An arginine sits beside a tryptophan at the start of a helix, offering a binder both a positive charge and a long side chain to lie against. It marks the site on this target, a TlpA family protein disulfide reductase from a Myxococcales bacterium.

The target's sequence is: MSDPAPSPEPPPPNPAKPRKPPRPRWQRWLIDIGLVIGVLTVAQYWHRRNLTPADGRPAPQVTLHTLDGKPVTLADYRGKSLQLHFWATWCSVCKVEYGALNALHDSLGDDQALLAIVADGEDPAAIVRYAKEHDLRYPILLGNREALEAFGVSSFPTNFWVTPDGTLTGQDVGMSTRWGMRARMSCAGD

The starting design, a three-helix minibinder of 94 residues, is: PSREDIIEMLRIGIIGLINFLEFIIANYVESEEDMEEAREIMRDIDRAIEMFHRIEKAEDERELRRMARRLGRAEMRLGRRIIRFMMRLEREAA

Co-folded model of the target and the binder:
């Protein structure tokens, strides 16, 4: 009576290393958002490092023109808190801001004004058509080399905030949030 | 978040993409082949701007939120593409 000889069992497979769980979709989205925010922060720092400080110096004295040719100076706006928005029709960032500027303009009181100074306004009729096409509801003034040089504008968009007595209290290059524009408009009133 | 908050967050995102691509063009792009890739990325950003304007004009909140989620995903894809573009350019300059 013989028992069959036990066959050698193959060795058990090595226990599998625990698999890391796949990251859930919402964590991948959070990582991606963090990368985008980091990139945006670096880009904002780069853009702002060229910003000329607006530390209460008087705003430059310049003459601008309306779309129908009427001369305008900043003295015409004494008594108002003023945002000067330098832009161009070819400026991609400026295009993204049209809605926010319309909303700001619609919210301004009688002691406040927004003036959008277009740098590529050699043909005022083209600017009038452009403004109608893009539903720009705020006042547009024709920029000129003297004004851009006096304010030191070398990129768009560039914003300046001016007090009722004509001094510069703030500036931004590349972007302004709707909330930031309202806050700066309030500070310019003081 | 409110409708206005959603629109503002999308606007900030698009502006950041434009500024970052312009930074890369100014500091890293030297060849015409690389400039053409930068122009392709800018065209994709232009399409995102068009979608953003439709979102600004949307009256139905459910449609606005659907379009906003789609645009948000597109902005993230564009951000990753711009980062990869910069990283490739930086390796080639080494």
């Amino acid at each position: 009576m013989s028992d069959p000889a036990p066959s050698p069992e193959p060795p058990p497979p090595n226990p599998a290393k625990p698999r890391k769980p796949p990251r859930p979709r919402w964590q991948r989205w959070l990582i991606d958002i963090g990368l985008v925010i980091g990139v945006l922060t670096v880009a904002q720092y780069w853009h702002r490092r060229n910003l000329t400080p607006a530390d209460g110096r008087p705003a430059p004295q310049v003459t601008l023109h309306t779309l129908d040719g009427k001369p305008v100076t900043l003295a015409d706006y004494r008594g108002k808190s003023l945002q000067l928005h330098f832009w161009a029709t070819w400026c991609s960032v400026c295009k993204v801001e049209y809605g926010a500027l319309n909303a700001l303009h619609d919210s301004l009181g009688d002691d406040q004004a927004l003036l959008a100074i277009v740098a590529d306004g050699e043909d005022p009729a083209a600017i009038v058509r452009y403004a109608k096409e893009h539903d720009l509801r705020y006042p547009i003034l024709l920029g000129n080399r003297e004004a851009l040089e006096a304010f030191g504008v070398s990129s768009f968009p560039t914003n300046f905030w001016v007090t009722p007595d004509g001094t510069l209290t703030g500036q931004d290059v590349g972007m302004s949030t709707r909330w930031g524009m309202r806050a700066r408009m309030s500070c310019a009133g003081d | 978040p409110s409708r206005e908050d959603i629109i503002e967050m999308l606007r900030i995102g698009i502006i950041g993409l434009i500024n970052f691509l312009e930074f890369i063009i100014a500091n890293y792009v030297e060849s015409e082949e690389d400039m053409e890739e930068a122009r392709e990325i800018m065209r994709d950003i232009d399409r995102a701007i068009e979608m953003f304007h439709r979102i600004e004009k949307a009256e139905d909140e459910r449609e606005l939120r659907r379009m906003a989620r789609r645009l948000g995903r597109a902005e993230m894809r564009l951000g990753r593409r711009i980062i990869r573009f910069m990283m490739r350019l930086e390796r080639e300059a080494a």

Every structure here, and every gain, loss or lack of change in binding, is a computational estimate rather than a measurement. Each mutant carries swaps in the binder and is compared with the baseline, the best design so far.

What is the expected effect of E8D on binding? It is expected to enhance binding. In the binder's first helix, glutamate rests against target T177, R178 and W179 and hydrogen-bonds to the R178 backbone. The shorter aspartate forms a salt bridge with R178 instead, so its reach may suit that charge better. Binder R11 trades its bonds to target E97 and S176 for one to the V96 backbone, and binder R80 loses its salt bridge to target D32. E8D enters the baseline.

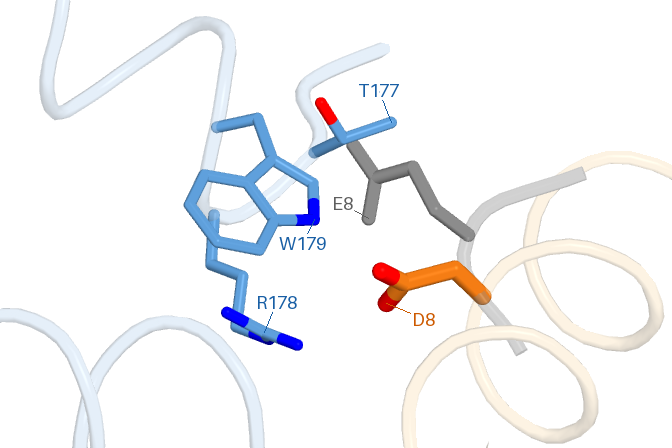
E8D is shown with target T177, R178 and W179, with the old side chain gray, the new one orange and target residues blue. Each close-up shows one of several predicted models, with close polar atoms joined by dashes; the discussion ignores those that don't recur across predictions.

Do D8E and E56K together strengthen binding? No, predicted binding gets weaker. The binder sits differently, and the restored glutamate finds no lasting partner in place of the salt bridge to target R178. Position 56, in the second helix, goes from grazing target V96 and G99 to grazing C187 and D190. Undoing the earlier swap plausibly contributes, though the charge reversal may too. Neither is kept.

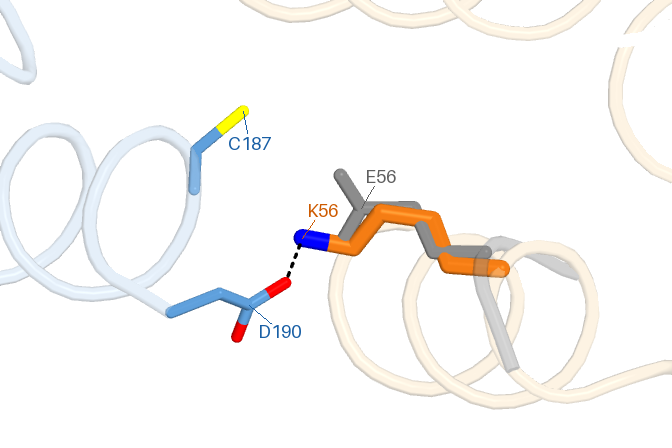
E56K is shown with target C187 and D190, with the old binder laid onto the new pose.

Might the mutant with F20K, E22R and E56R bind more poorly? Yes, much poorer binding is expected, and the baseline stands. Binder F20 lies against target V39, while E22 and E56 only brush the target. The mutant cannot be placed reliably, so its contacts are unknown. Putting lysine against a nonpolar valine is one possible cause, and the large shift toward positive charge is another.

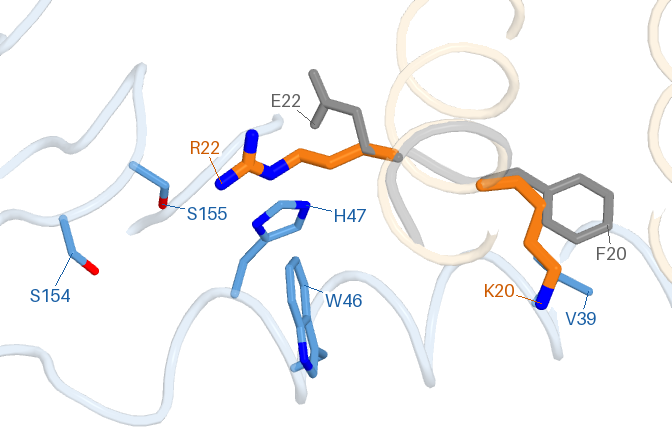
F20K and E22R are laid onto the earlier pose near target V39, W46 and H47.

After R11L, does binding go down? Yes, it is predicted to fall sharply, so the baseline keeps arginine. Binder R11 lies against target V96 and A100 and hydrogen-bonds to the V96 backbone. A leucine side chain cannot make that bond, and no dependable arrangement emerges for the mutant. This baseline may rely on the arginine's reach or polar tip.

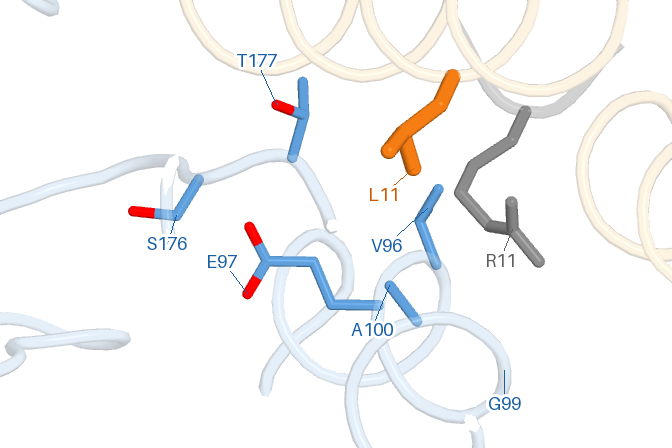
R11L is shown among target V96, E97, A100 and S176.

What should E4Q, I15T and F20Y do to binding? They are expected to diminish it, and are dropped. In the baseline, binder E4 forms a salt bridge with target R178, I15 nestles among target V93, V96, E97 and M175, and F20 meets target V39. The mutant's placement is uncertain. It removes a charge and adds hydroxyls at two nonpolar contacts, any of which could be costly.

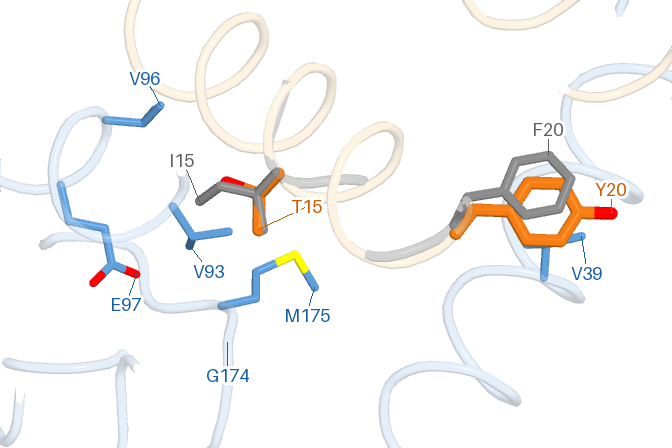
I15T and F20Y are laid onto the earlier pose near target V39, V93, V96 and M175.

Does R11H strengthen binding? No, modelled binding gets weaker, and the swap is left behind. Histidine is shorter than arginine and usually neutral, so it may fail to reproduce the contacts with target V96 and A100. With no trustworthy structure for the mutant, that remains an inference.

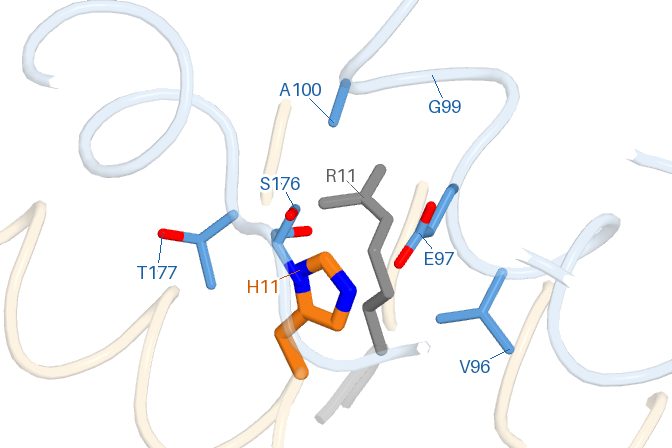
R11H is shown among target V96, E97, A100 and S176.

Might I14L, N19Y, D46Y and F52L together give poorer binding? No, this mutant is predicted to bind better. Where binder N19 only skims the surface, tyrosine settles against target A43, H47, V93 and G174. In the second helix, Y46 turns a faint contact with target S92 into packing and a hydrogen bond. Binder L14 keeps the contact with target V96, while L52 largely gives it up. The tyrosines plausibly help by filling space, but no swap is tested alone. All four join the baseline.

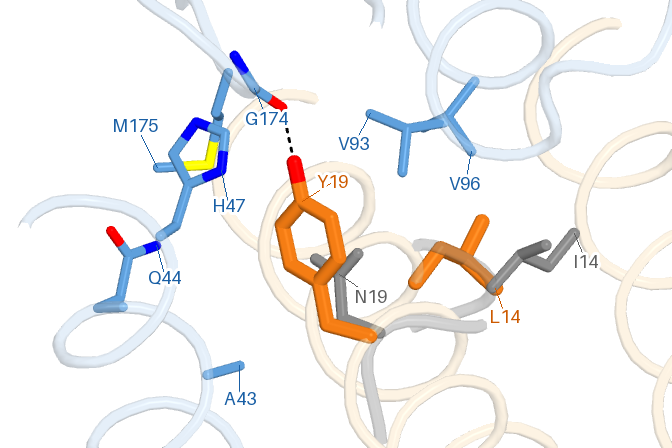
N19Y and I14L are shown with target A43, H47, V93, V96 and G174.

After D8Q and H53W, does binding drop? No, it is predicted to stay about level. Binder D8, by now only grazing target R178, becomes a glutamine lying against target W179. Binder W53 keeps the histidine's hydrogen bond to the target K95 backbone and adds packing on K95, Y98 and H134. However, the binder shifts and its third helix loses contacts with target D32 and I33, perhaps cancelling the gains. The baseline is unchanged.

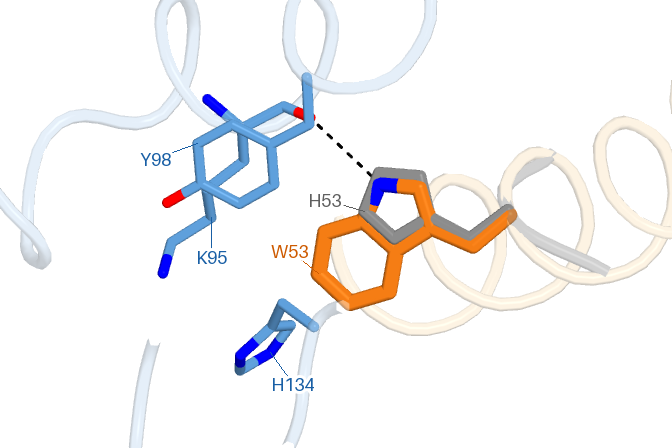
H53W is shown with target K95, Y98 and H134, with the old binder laid onto the new pose.

What effect is expected from I12E, I18Q and E22R? They are expected to diminish binding greatly, and none is kept. Binder I12 covers target L40 and M175, I18 covers target S92 and V93, and E22 just reaches S92. No convincing complex emerges for the mutant. Charged or polar replacements for the isoleucines probably suit this largely greasy surface badly, although E22R may share the blame.

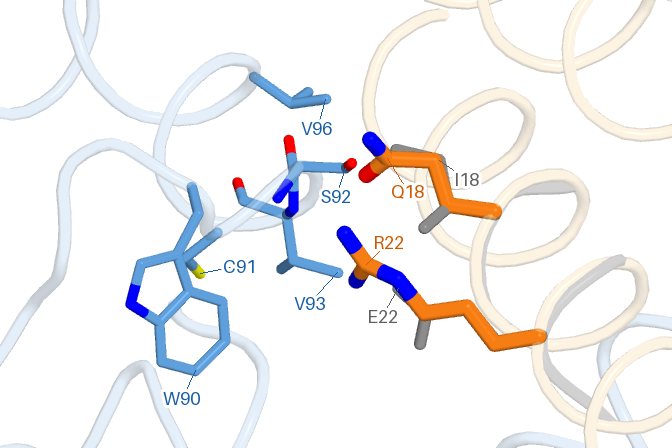
E22R and I18Q are laid onto the earlier pose near target W90, S92 and V93.

Do L17F, F23D and E56A strengthen binding? No, predicted binding gets far weaker, so the baseline holds. Binder F23 leans on target W46, an aromatic contact that aspartate would hardly replace. Binder L17 has no regular target partner and E56 only brushes target G99 and A100, though a bulkier residue at 17 could disturb the binder's own fold. The mutant's placement is too uncertain to separate these possibilities.

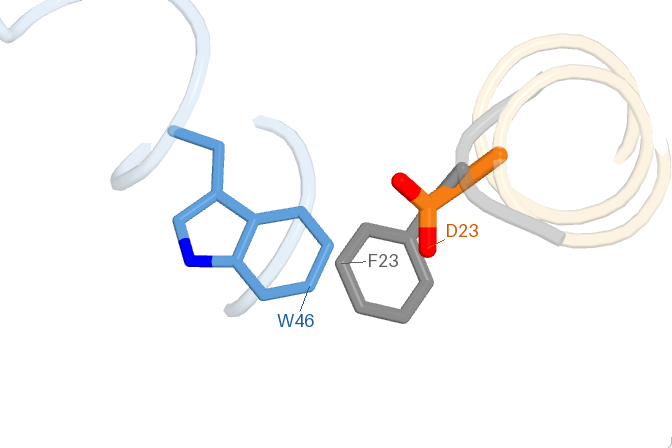
F23D is shown beside target W46.

Might the mutant with E4D and R11L bind more poorly? No, it is expected to bind better, and both swaps are carried forward. Binder D4 keeps the salt bridge to target R178, packs against it and adds a bridge to R182. Binder L11 lies on target V96 and E97, where arginine lay on V96 and A100. Nearby, binder I7 gains packing on target R178, and D8 bonds to that residue's backbone. R11L alone fares badly on an earlier baseline, so its effect seems to depend on E4D, the swaps adopted in between, or both.

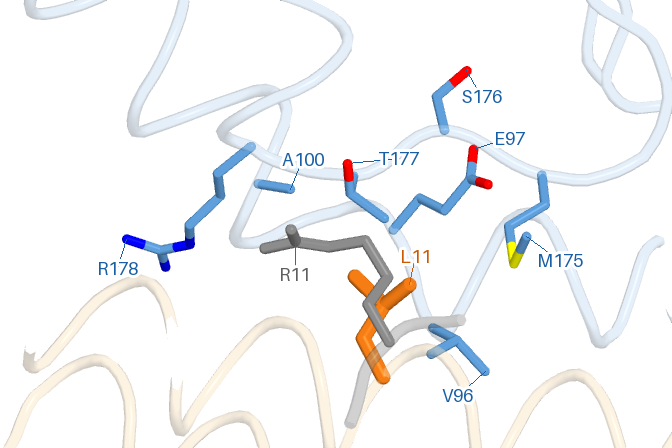
R11L is shown with target V96, E97, A100 and R178.

After D8F and I15P, does binding go down? Yes, a steep fall is predicted, and both are discarded. Binder D8 now hydrogen-bonds to the backbone of target R178 and W179, which a phenylalanine side chain cannot do. Proline at 15 would likely bend the first helix and reduce its packing on target V93, V96 and M175. Either could explain why the mutant has no reliable fit.

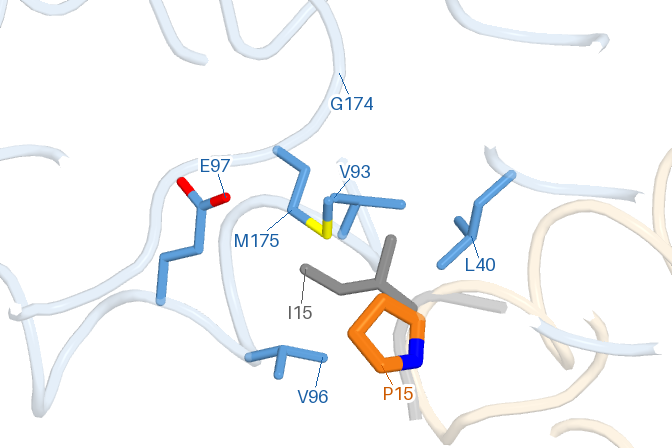
I15P is laid onto the earlier pose near target V93, V96, E97 and M175.

How are I18S, Y19N and E56K expected to affect binding? They are expected to diminish it severely, leaving the baseline in place. The first two shrink side chains that cover target L40, S92, V93 and G174, and remove the tyrosine that bonds to the G174 backbone. Binder E56 now forms a salt bridge with target R178, which lysine would tend to repel. All are plausible costs, but the mutant's own contacts cannot be established.

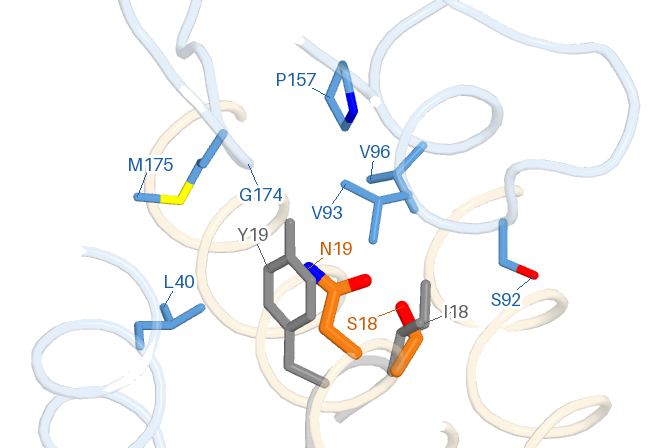
Y19N and I18S are laid onto the earlier pose near target L40, S92, V93 and G174.

Do G13E, L14E and L52M strengthen binding? No, computed binding gets much weaker, and none is adopted. Binder G13 lies just within reach of target V36, while L14 presses on target V96 and L52 grazes it. The mutant has no clear docking position. The likeliest trouble is the glutamates, which would have to shed water to sit against nonpolar valines.

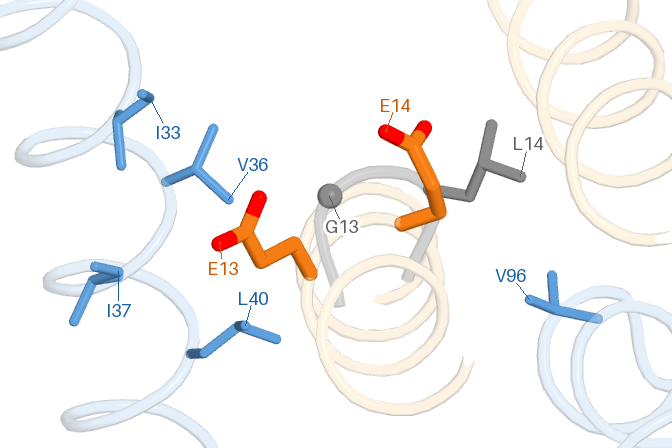
G13E and L14E are laid onto the earlier pose near target V36, L40 and V96.

Might L11P, I49S, H53Y and I83E make binding poorer? Yes, far poorer binding is expected, and the baseline stays. Binder L11 and I49 both lie on target V96, H53 bonds to the target K95 backbone, and I83 meets target L35. A proline within a helix and the loss of nonpolar side chains are both suspects, but four swaps and no dependable structure leave the cause open.

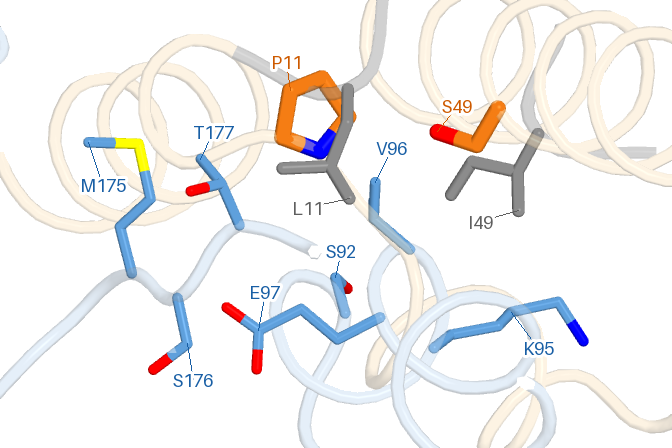
L11P and I49S are laid onto the earlier pose near target K95, V96 and E97.

After I83S, does binding decline? No, it is predicted to stay roughly level. Serine gives up the isoleucine's contact with target L35, and binder D4 loses its bridge to target R182. Neither that bridge nor this third-helix contact appears essential. The baseline retains I83.

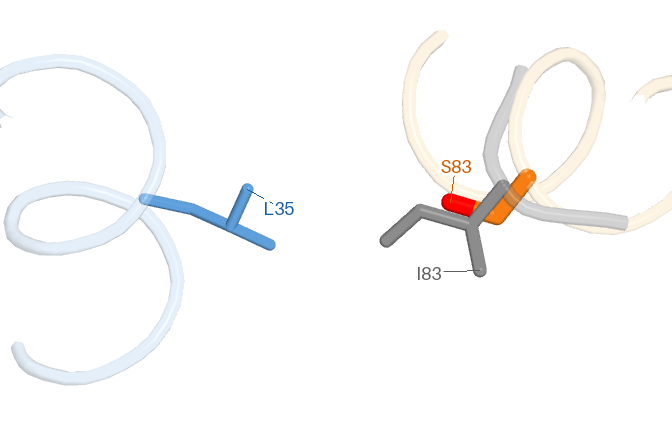
I83S is shown beside target L35.

What is the expected effect of I7A? It is expected to diminish binding greatly, so isoleucine stays. Binder I7 rests against target R178, and with alanine the binder can no longer be placed with confidence. Because this swap comes alone, it points to the side chain at 7, whose bulk may help hold the arginine among its acidic partners.

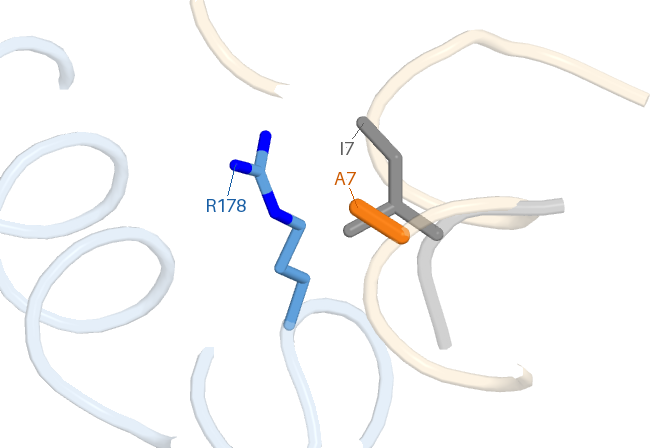
I7A is laid onto the earlier pose beside target R178.

Do E30R, E50D and A58T strengthen binding? Yes, they are predicted to strengthen it, and all three are kept. Binder positions 30 and 58 lie in loops, with no lasting target contact before or after. In the second helix, D50 only grazes target K95, where glutamate formed a salt bridge. Binder K57 gains a bridge to target D135, while the third helix loses contacts with target W29 and D32. These changes do not clearly explain the gain.

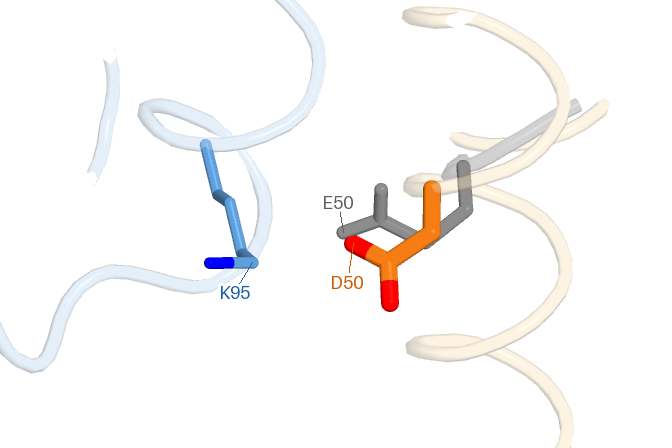
E50D is shown beside target K95.

Which design comes out best? This last mutant does, with predicted binding far better than at the start. It carries E4D, E8D, R11L, I14L, N19Y, E30R, D46Y, E50D, F52L and A58T.

Its sequence is: PSRDDIIDMLLIGLIGLIYFLEFIIANYVRSEEDMEEAREIMRDIYRAIDMLHRIEKTEDERELRRMARRLGRAEMRLGRRIIRFMMRLEREAA

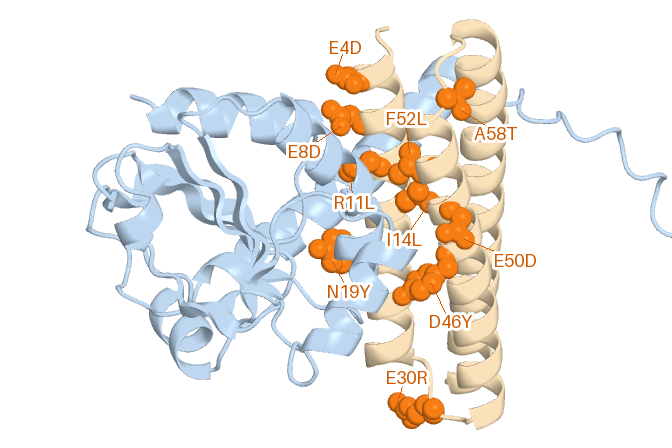
The final complex is shown with the target pale blue, the binder pale orange and side chains that differ from the start as orange spheres.

What does this target want from a binder? The predictions favor a first helix that meets target R178 with both charge and packing: aspartates at binder positions 4 and 8, and a bulky nonpolar residue at 7. Single swaps support D8 and I7 most directly. Further along, they favor a nonpolar face of binder I12, L14, I15 and I18 over target V93, V96 and M175, with Y19 reaching the target G174 backbone. Leucine joins that face at 11, but is favored only in the later setting.

In the second helix, the favored design pairs binder Y46 with target S92, nonpolar I49 with target K95 and V96, and H53 with the target K95 backbone. Binder E56 and K57 complement the charges of target R178 and D135. Evidence for these positions and for most of the nonpolar face comes from grouped swaps or contacts alone, so it is less certain. Position 83 tolerates serine. The predictions argue against charged or small polar residues on the nonpolar face, proline in the first helix, trimming I7, and positive charge at 56.